The target is a glyoxalase. Structures and effects alike are computed, not measured: each effect comes from comparing the interface scores that a structure prediction model gives to two designs.

Target sequence: MEKQFCHMELQTGDVDKARDFYTDLFAWTVQEMPMGDFTYTMLKTAGGENEMGGGIMQKASPDMPTQWLSYVLVEDVDASQSKAKELGGEVVVEKTPVENVGTFGVVTDPTGAAIGLWQPAKKD

Starting binder, the first parent sequence: MAESREEAVRRIKRELREELGDRGYEIYMMVMFRRLKERSPDIIPDDIVEGYYLFENEGPEAQREYAERVRRIRAAERRRRRRRRR

The predicted pose of the binder on its target:
């Protein structure tokens, strides 16, 4: 499996304003995915083509930076997090399995930049 | 003929994959699981699938009621697992 970017997630203080900005700028279409008091705005980049997905969501607290969090496909989140620590990074979100979907985690590099890790579930 | 919960979840997963693509479905599930797990530690991915369907067909109030019911069901399952078995 090649290690490639697979998702771009914007964490923002104003989801509606950000959505309007990016859809006007790039002509992306969106799909709102609500779940209770949480909504995730999926970004579709070519009228339904989803080779590289994006999303917009409300940041968890006002003190968090407004930022894009990139996710990279990995074969093993645990191994990648162990290697990140050896390279001077830190684990921010421990590996977290999502039953029958995959496993995710987040690390920071030695300069303080965060990157997400996604390991899809293997299928027979 | 009534659809079982398992059959409904499988159908909804197919519909979501067709709508979002395989990668889009995986990302949506990962994001929702991460956010919801903080508030509902016993949630499982199939709860997310069913909750989405309820929102689309019955609105946000039904989804909230479902989420509360799920918390109660999963908590009860955890208590039962603590009992010894033979």
């Amino acid at each position: 499996m090649e290690k490639q970017f697979c998702h771009m997630e914007l964490q923002t203080g104003d989801v509606d304003k950000a959505r309007d900005f990016y859809t006007d700028l790039f002509a992306w279409t969106v799909q709102e995915m609500p779940m209770g008091d949480f909504t995730y705005t999926m970004l579709k980049t070519a009228g339904g083509e989803n080779e590289m997905g994006g999303g917009i969501m409300q940041k968890a607290s006002p003190d968090m930076p407004t930022q894009w969090l990139s996710y990279v496909l990995v074969e093993d989140v645990d191994a990648s997090q162990s290697k990140a620590k050896e390279l001077g990074g830190e684990v921010v979100v421990e590996k977290t399995p999502v039953e029958n979907v995959g496993t995710f985690g987040v690390v920071t590099d030695p300069t303080g930049a965060a990157i997400g890790l996604w390991q899809p579930a293997k299928k027979d | 003929m009534a659809e079982s919960r398992e059959e409904a979840v499988r159908r909804i997963k197919r519909e979501l994959r067709e709508e979002l693509g395989d990668r889009g479905y995986e990302i949506y599930m990962m994001v929702m699981f991460r956010r919801l797990k903080e508030r509902s530690p016993d949630i499982i991915p199939d709860d997310i699938v069913e909750g989405y369907y309820l929102f689309e067909n019955e609105g946000p109030e039904a989804q909230r009621e479902y989420a509360e019911r799920v918390r109660r069901i999963r908590a009860a399952e955890r208590r039962r697992r603590r009992r010894r078995r033979r």

## L20Q/V31F

This mutant carries L20Q in binder helix 1 and V31F in helix 2. It is a poorer predicted binder than the parent sequence, which is kept. In the parent, L20 lies against the target's M33 and V31 against its Y40, both on strands. The model no longer places the mutant with confidence, so no new contacts can be read. A polar amide suits a methionine surface less well than leucine does, which may contribute, but the two mutations cannot be separated.

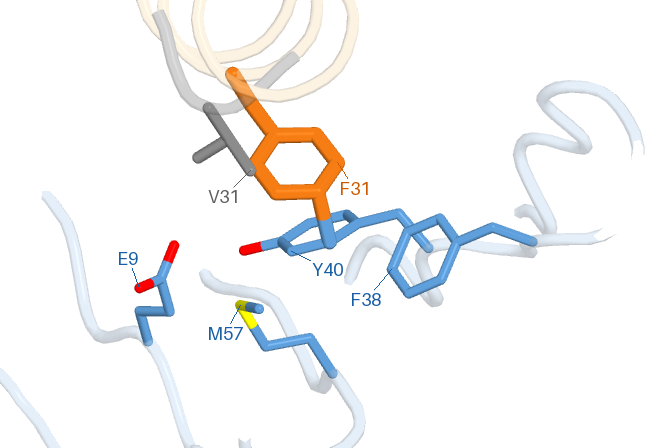
V31F beside target residues E9, F38, Y40 and M57, with the old side chain in gray, the new one in orange and the target in blue. These views use one predicted model apiece and draw its polar contacts as dashes; the text goes by what most predictions agree on, which may be fewer bonds.

## I27G/Y52H

Here I27G falls in helix 2 and Y52H in helix 3. The predicted effect is positive and large, and the mutant becomes the new parent sequence. This is not obvious from the contacts: I27 loses its packing on the target's H7, leaving G27 only a light touch on H7 and Y40, and H52 keeps just a faint contact with M33 and M35 where Y52 packed on M33. Elsewhere, L20 and Y28 now reach the target's M42. Relief of crowding at position 27 is one possible reason, but the pair is not resolved into separate effects.

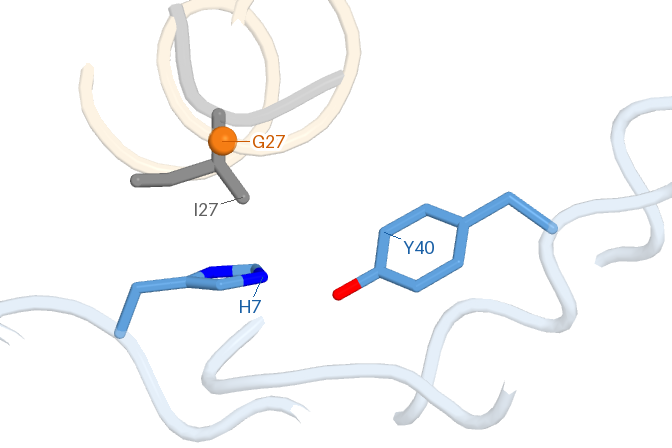
I27G beside target residues H7 and Y40.

## M30R/H52Y

M30R changes the middle of helix 2, and H52Y restores the original tyrosine in helix 3. Together they are predicted to impair binding, and the parent sequence stays. M30 sits among the target's Y71, F104 and W118, and R30 touches the same three residues. Y52 regains its packing on M33, while I48 loses M35. The likeliest problem is a positive charge placed in an aromatic, largely nonpolar pocket that suits methionine.

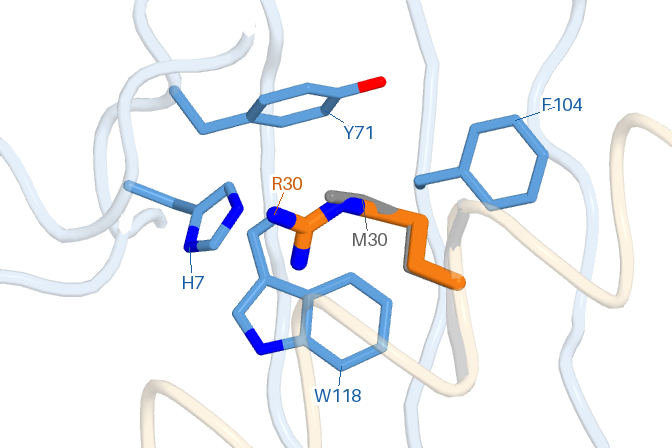
M30R beside target residues H7, Y71, F104 and W118.

## M30R/M32I

This mutant combines M30R with M32I, two positions along in helix 2. It is computed to be strongly unfavorable, and the parent sequence is retained. R30 again contacts Y71, F104 and W118 and adds H7, so contact is not what is missing. I32 keeps M35 and F38 but loses the target's M33. The binder's R17 also moves away from the like-charged K123, which ought to help and so does not explain the result. A charge in a greasy pocket remains a reasonable inference, with M32I possibly adding to the loss.

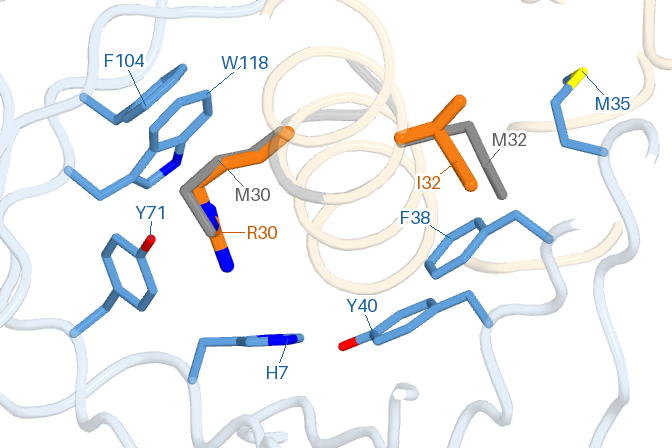
M30R and M32I beside target residues H7, M35, F38, Y40, Y71, F104 and W118.

## H52Y/F55W

Both mutations lie in helix 3: H52Y and F55W. The pair is expected to hurt, and the parent sequence remains. On paper the contacts improve, since Y52 packs on M33 and hydrogen-bonds to the target's Q31, while W55 holds the same P34 that F55 covers. The contacts therefore do not explain the loss. The larger indole may fit less comfortably against P34, but that is only a possibility.

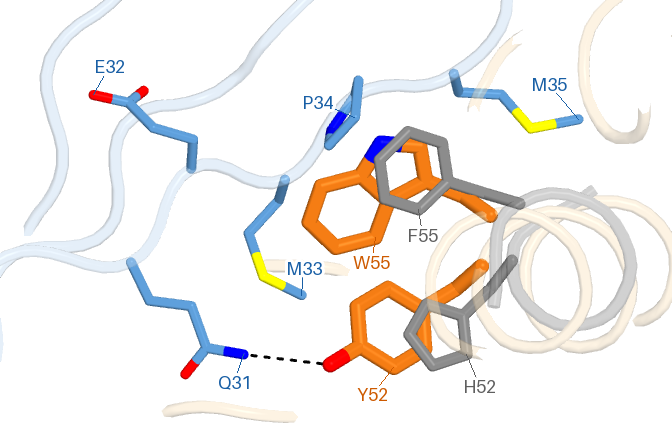
H52Y and F55W beside target residues Q31, E32, M33, P34 and M35.

## F33Y/A67L

F33Y adds a hydroxyl to a helix 2 side chain, and A67L enlarges one in helix 4. This mutant is a better predicted binder and becomes the new parent sequence. Y33 keeps the packing on the target's V98 that F33 had. A67 makes no steady contact, whereas L67 packs on M35. That new nonpolar contact is a plausible source of the gain, though the contribution of F33Y is not isolated.

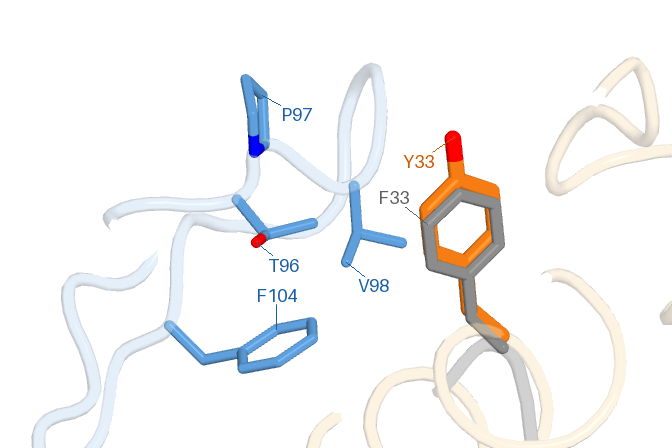
F33Y beside target residues T96, P97, V98 and F104.

## M29I/E56K

M29I swaps one nonpolar side chain for another in helix 2, and E56K reverses a charge in helix 3. The predicted effect is close to neutral, and the parent sequence is kept. I29 packs on V101 just as M29 does, and position 56 has no steady target contact with either residue. L20 gains M33 and M52, and the backbone of G24 bonds to that of M52, but D22 loses its salt bridge with the target's K123. These shifts may roughly cancel.

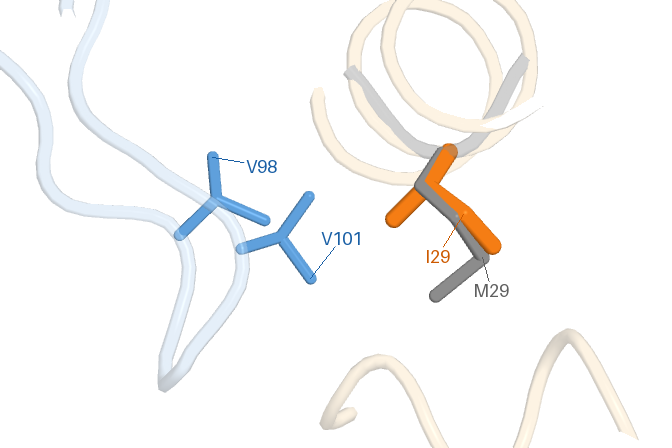
M29I beside target residues V98 and V101.

## M30R/V31A

In this mutant, neighboring helix 2 residues change through M30R and V31A. It is predicted to impair binding severely, so the parent sequence stands. R30 gains a hydrogen bond to H7 and still packs on H7, Y71, F104 and W118. A31 keeps Y40 and M57 but loses F38, as expected of a smaller side chain. The binder's K13 gains a salt bridge with E99, while D22 loses its own with K123. The new polar contacts evidently do not offset the burial of charge and the lost nonpolar surface, if those are the causes.

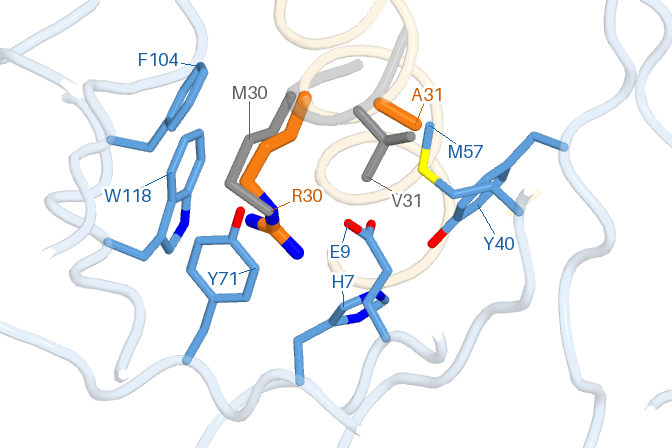
M30R and V31A beside target residues H7, E9, Y40, M57, Y71, F104 and W118.

## I44K/H52Y

I44K introduces a charge in the loop before helix 3, and H52Y again restores tyrosine. The mutant is computed to be about equal to its parent sequence, which is not replaced. I44 makes no steady contact, and K44 only grazes the target's E99, an oppositely charged partner. Y52 packs on M33, and L20 gains M52. The extra contacts bring no clear predicted benefit.

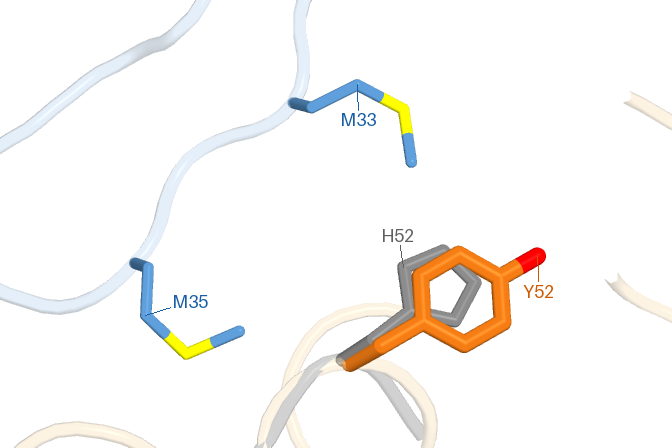
H52Y beside target residues M33 and M35.

## E26F/R34I

Two polar helix 2 residues become nonpolar here, through E26F and R34I. The predicted effect is negative and large, and the parent sequence is retained. E26 hydrogen-bonds to the target's W118 and packs on it. R34 forms a salt bridge with E9, hydrogen-bonds to Y71 and packs on F104. The mutant has no reliably modelled interface. Neither replacement can supply these polar interactions, which probably matters, although the shares of the two are unknown.

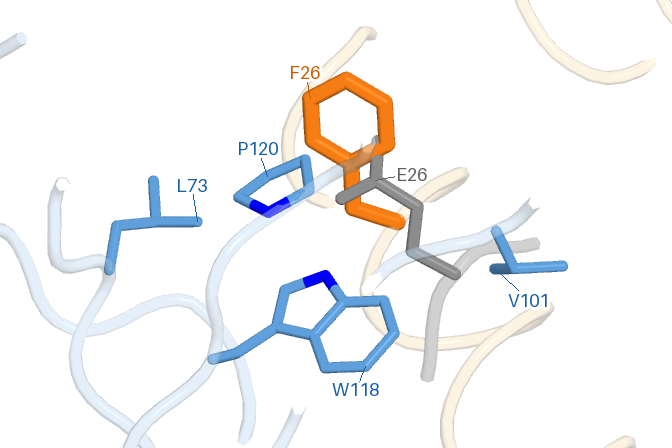
E26F beside target residues L73, V101, W118 and P120.

## E19D/Y28N

E19D shortens an acid in helix 1, and Y28N replaces an aromatic residue in helix 2. This is a much poorer predicted binder, and the parent sequence remains. E19 hydrogen-bonds to and packs on the target's Q31, while Y28 packs on M33 and M42. The mutant's interface is too uncertain to read. Asparagine is small and polar and cannot cover two methionines as tyrosine does, so Y28N is a likely contributor, but not a proven one.

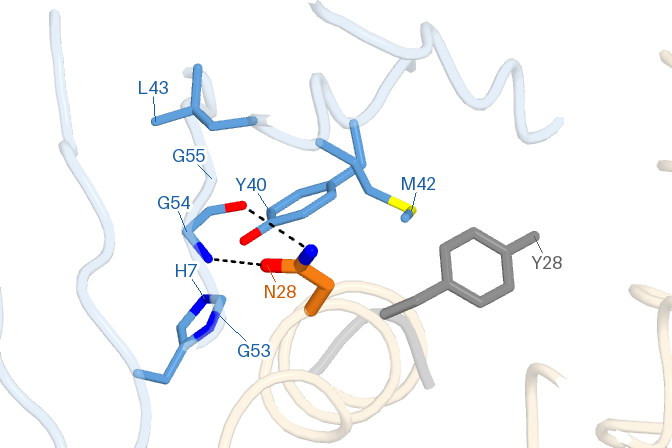
Y28N beside target residues H7, Y40, M42, L43, G53, G54 and G55.

## M29L/R35Y

Both mutations are in helix 2: M29L and R35Y. Together they are expected to change little, and the parent sequence is kept. L29 retains the packing on V101. Y35 still packs on F38 but gives up the hydrogen bond from R35 to the backbone of the target's Q58. P45 gains V101 and H52 gains firmer packing on M33, while M32 loses M33. Aromatic contact with F38 may compensate for the missing hydrogen bond.

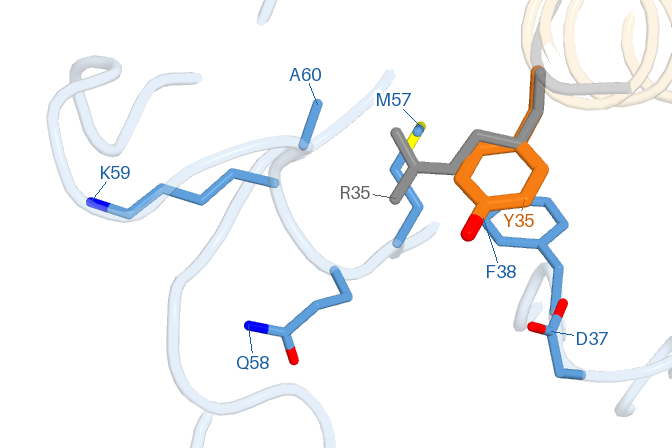
R35Y beside target residues D37, F38, M57, Q58, K59 and A60.

## L20E/L67V

L20E puts an acid in helix 1, and L67V trims a helix 4 side chain. The mutant is computed to be strongly unfavorable, and the parent sequence stays. E20 keeps the packing on M42 and gains both packing and a salt bridge with the target's K44. V67 still packs on M35. E19, however, loses its hydrogen bond to Q31. An acid is a poor match for methionine, and the salt bridge apparently does not make up for it.

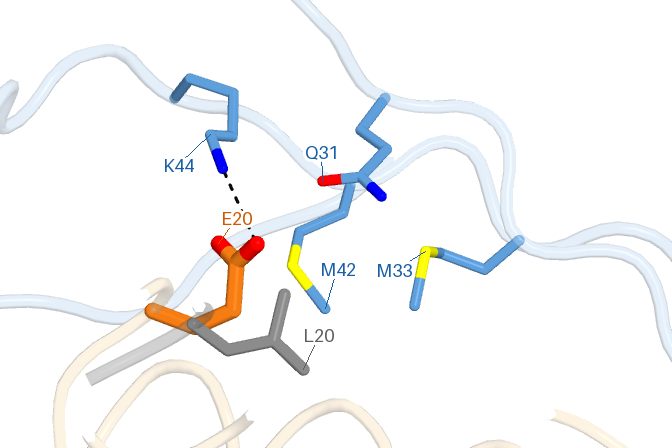
L20E beside target residues Q31, M33, M42 and K44.

## Y28K/Y33W

Y28K and Y33W both alter helix 2 tyrosines. The pair is predicted to impair binding, leaving the parent sequence in place. K28 packs on M33 and Y40 but loses M42. W33 extends its reach from V98 to T96 and F104. Since W33 gains contacts, replacing an aromatic residue with a charged one over methionines is the more natural suspect, though the two are not tested apart.

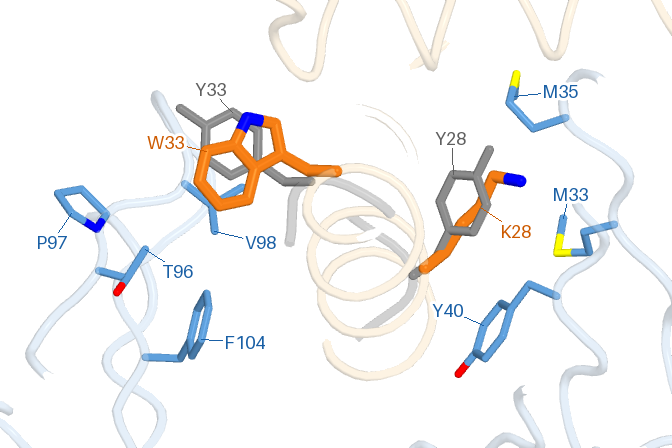
Y28K and Y33W beside target residues M33, M35, Y40, T96, P97, V98 and F104.

## R23Y/V31I

R23Y removes a charge from helix 2, and V31I lengthens a nonpolar side chain there. This is a poorer predicted binder, and the parent sequence is retained. R23 packs on the target's E51 and L73. Y23 packs on C6 and L73 and hydrogen-bonds to Q4, but leaves E51. I31 keeps all of V31's contacts: F38, Y40 and M57. Loss of a positive charge near acidic E51 is a plausible cause.

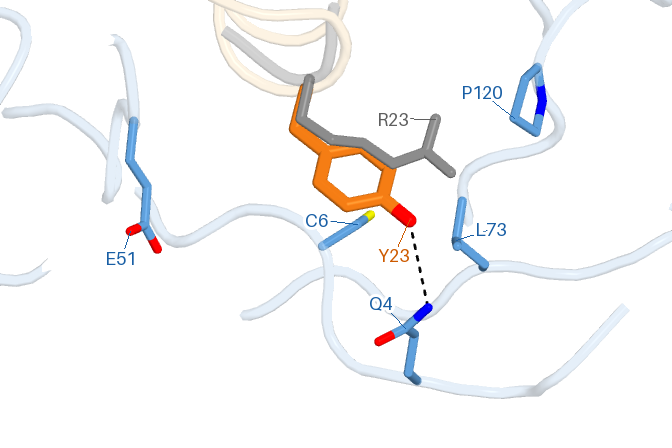
R23Y beside target residues Q4, C6, E51, L73 and P120.

## R23H/E26L

Here R23H and E26L change two helix 2 residues. The predicted effect is negative, and the parent sequence stands. H23 packs on C6 and bonds to E51 through its backbone, but loses the packing on E51 and L73. L26 packs on V101, W118 and P120, yet cannot make E26's hydrogen bond to W118. L20 also gains contacts with M33 and M52. The added nonpolar contact seems not to repay the lost polar interaction.

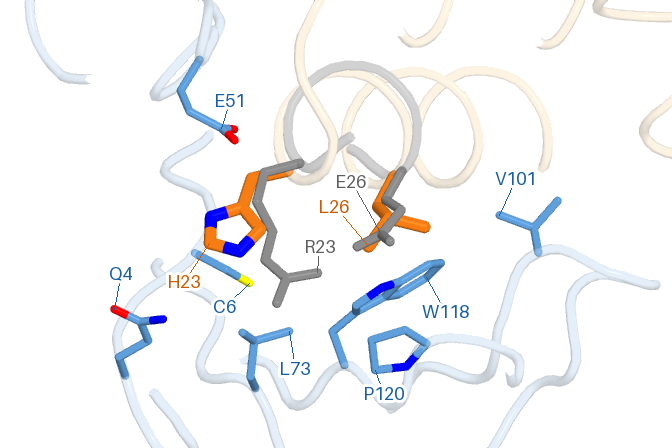
R23H and E26L beside target residues Q4, C6, E51, L73, V101, W118 and P120.

## R34L/F55I

R34L removes a charge from helix 2, and F55I replaces an aromatic ring in helix 3. The mutant is expected to hurt binding badly, so the parent sequence is unchanged. L34 still packs on F104 but loses the salt bridge with E9 and the hydrogen bond to Y71. I55 keeps its contact with P34. The lost charge pairing is the clearest candidate, with F55I a possible contributor.

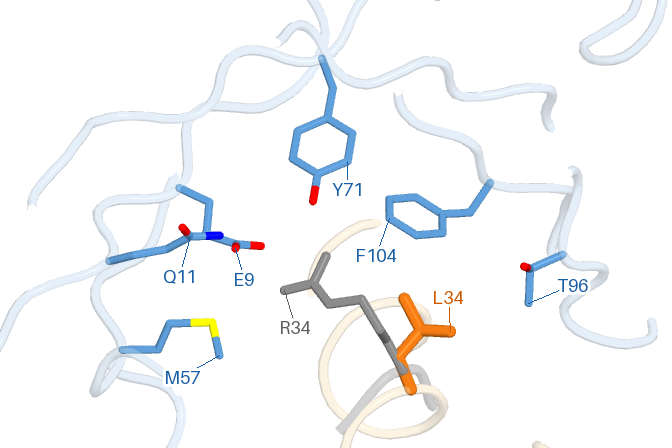
R34L beside target residues E9, Q11, M57, Y71, T96 and F104.

## The final design

The best predicted binder carries I27G, Y52H, F33Y and A67L, and is computed to be far better than the starting design.

Final binder: MAESREEAVRRIKRELREELGDRGYEGYMMVMYRRLKERSPDIIPDDIVEGHYLFENEGPEAQREYLERVRRIRAAERRRRRRRRR

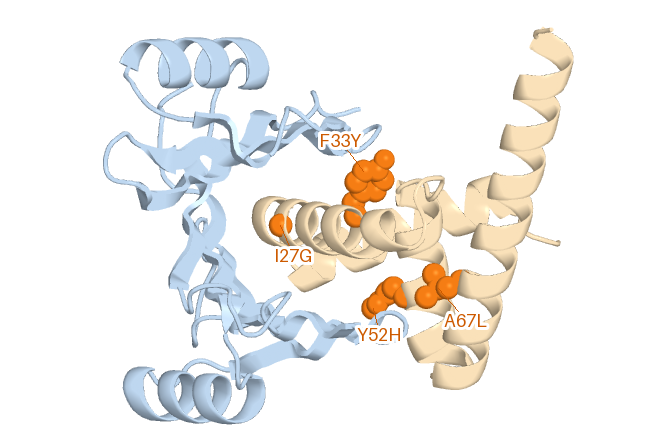
The whole final complex, with the target in pale blue, the binder in pale orange and the side chains that differ from the start as orange spheres.

## What this target wants from a binder

The predictions favor a helix 2 that is nonpolar at its center and charged at chosen points. Position 30 faces Y71, F104 and W118 and wants an uncharged side chain such as methionine; arginine appears in three losing mutants. Position 31 favors valine, since phenylalanine, alanine and isoleucine all occur in losing pairs. Position 28 favors tyrosine over M33 and M42, and position 20 a nonpolar leucine. Position 29 tolerates methionine, isoleucine or leucine against V101.

Polar partners also matter. R34 pairs with E9 and Y71, and both nonpolar replacements accompany large predicted losses. E26 at W118 and R23 near E51 look worth keeping too. R35 appears more replaceable.

In helix 3, phenylalanine at position 55 is favored against P34, while position 52 shows no clear preference between histidine and tyrosine. In helix 4, leucine at 67 offers useful nonpolar cover for M35. Glycine at 27 belongs to the most helpful pair, but its own share is unknown.

Above all, the predictions advise against burying charge among the aromatic residues, trading the key polar side chains for grease, or counting contacts as proof of improvement. Because every mutant combines two mutations, these preferences remain provisional.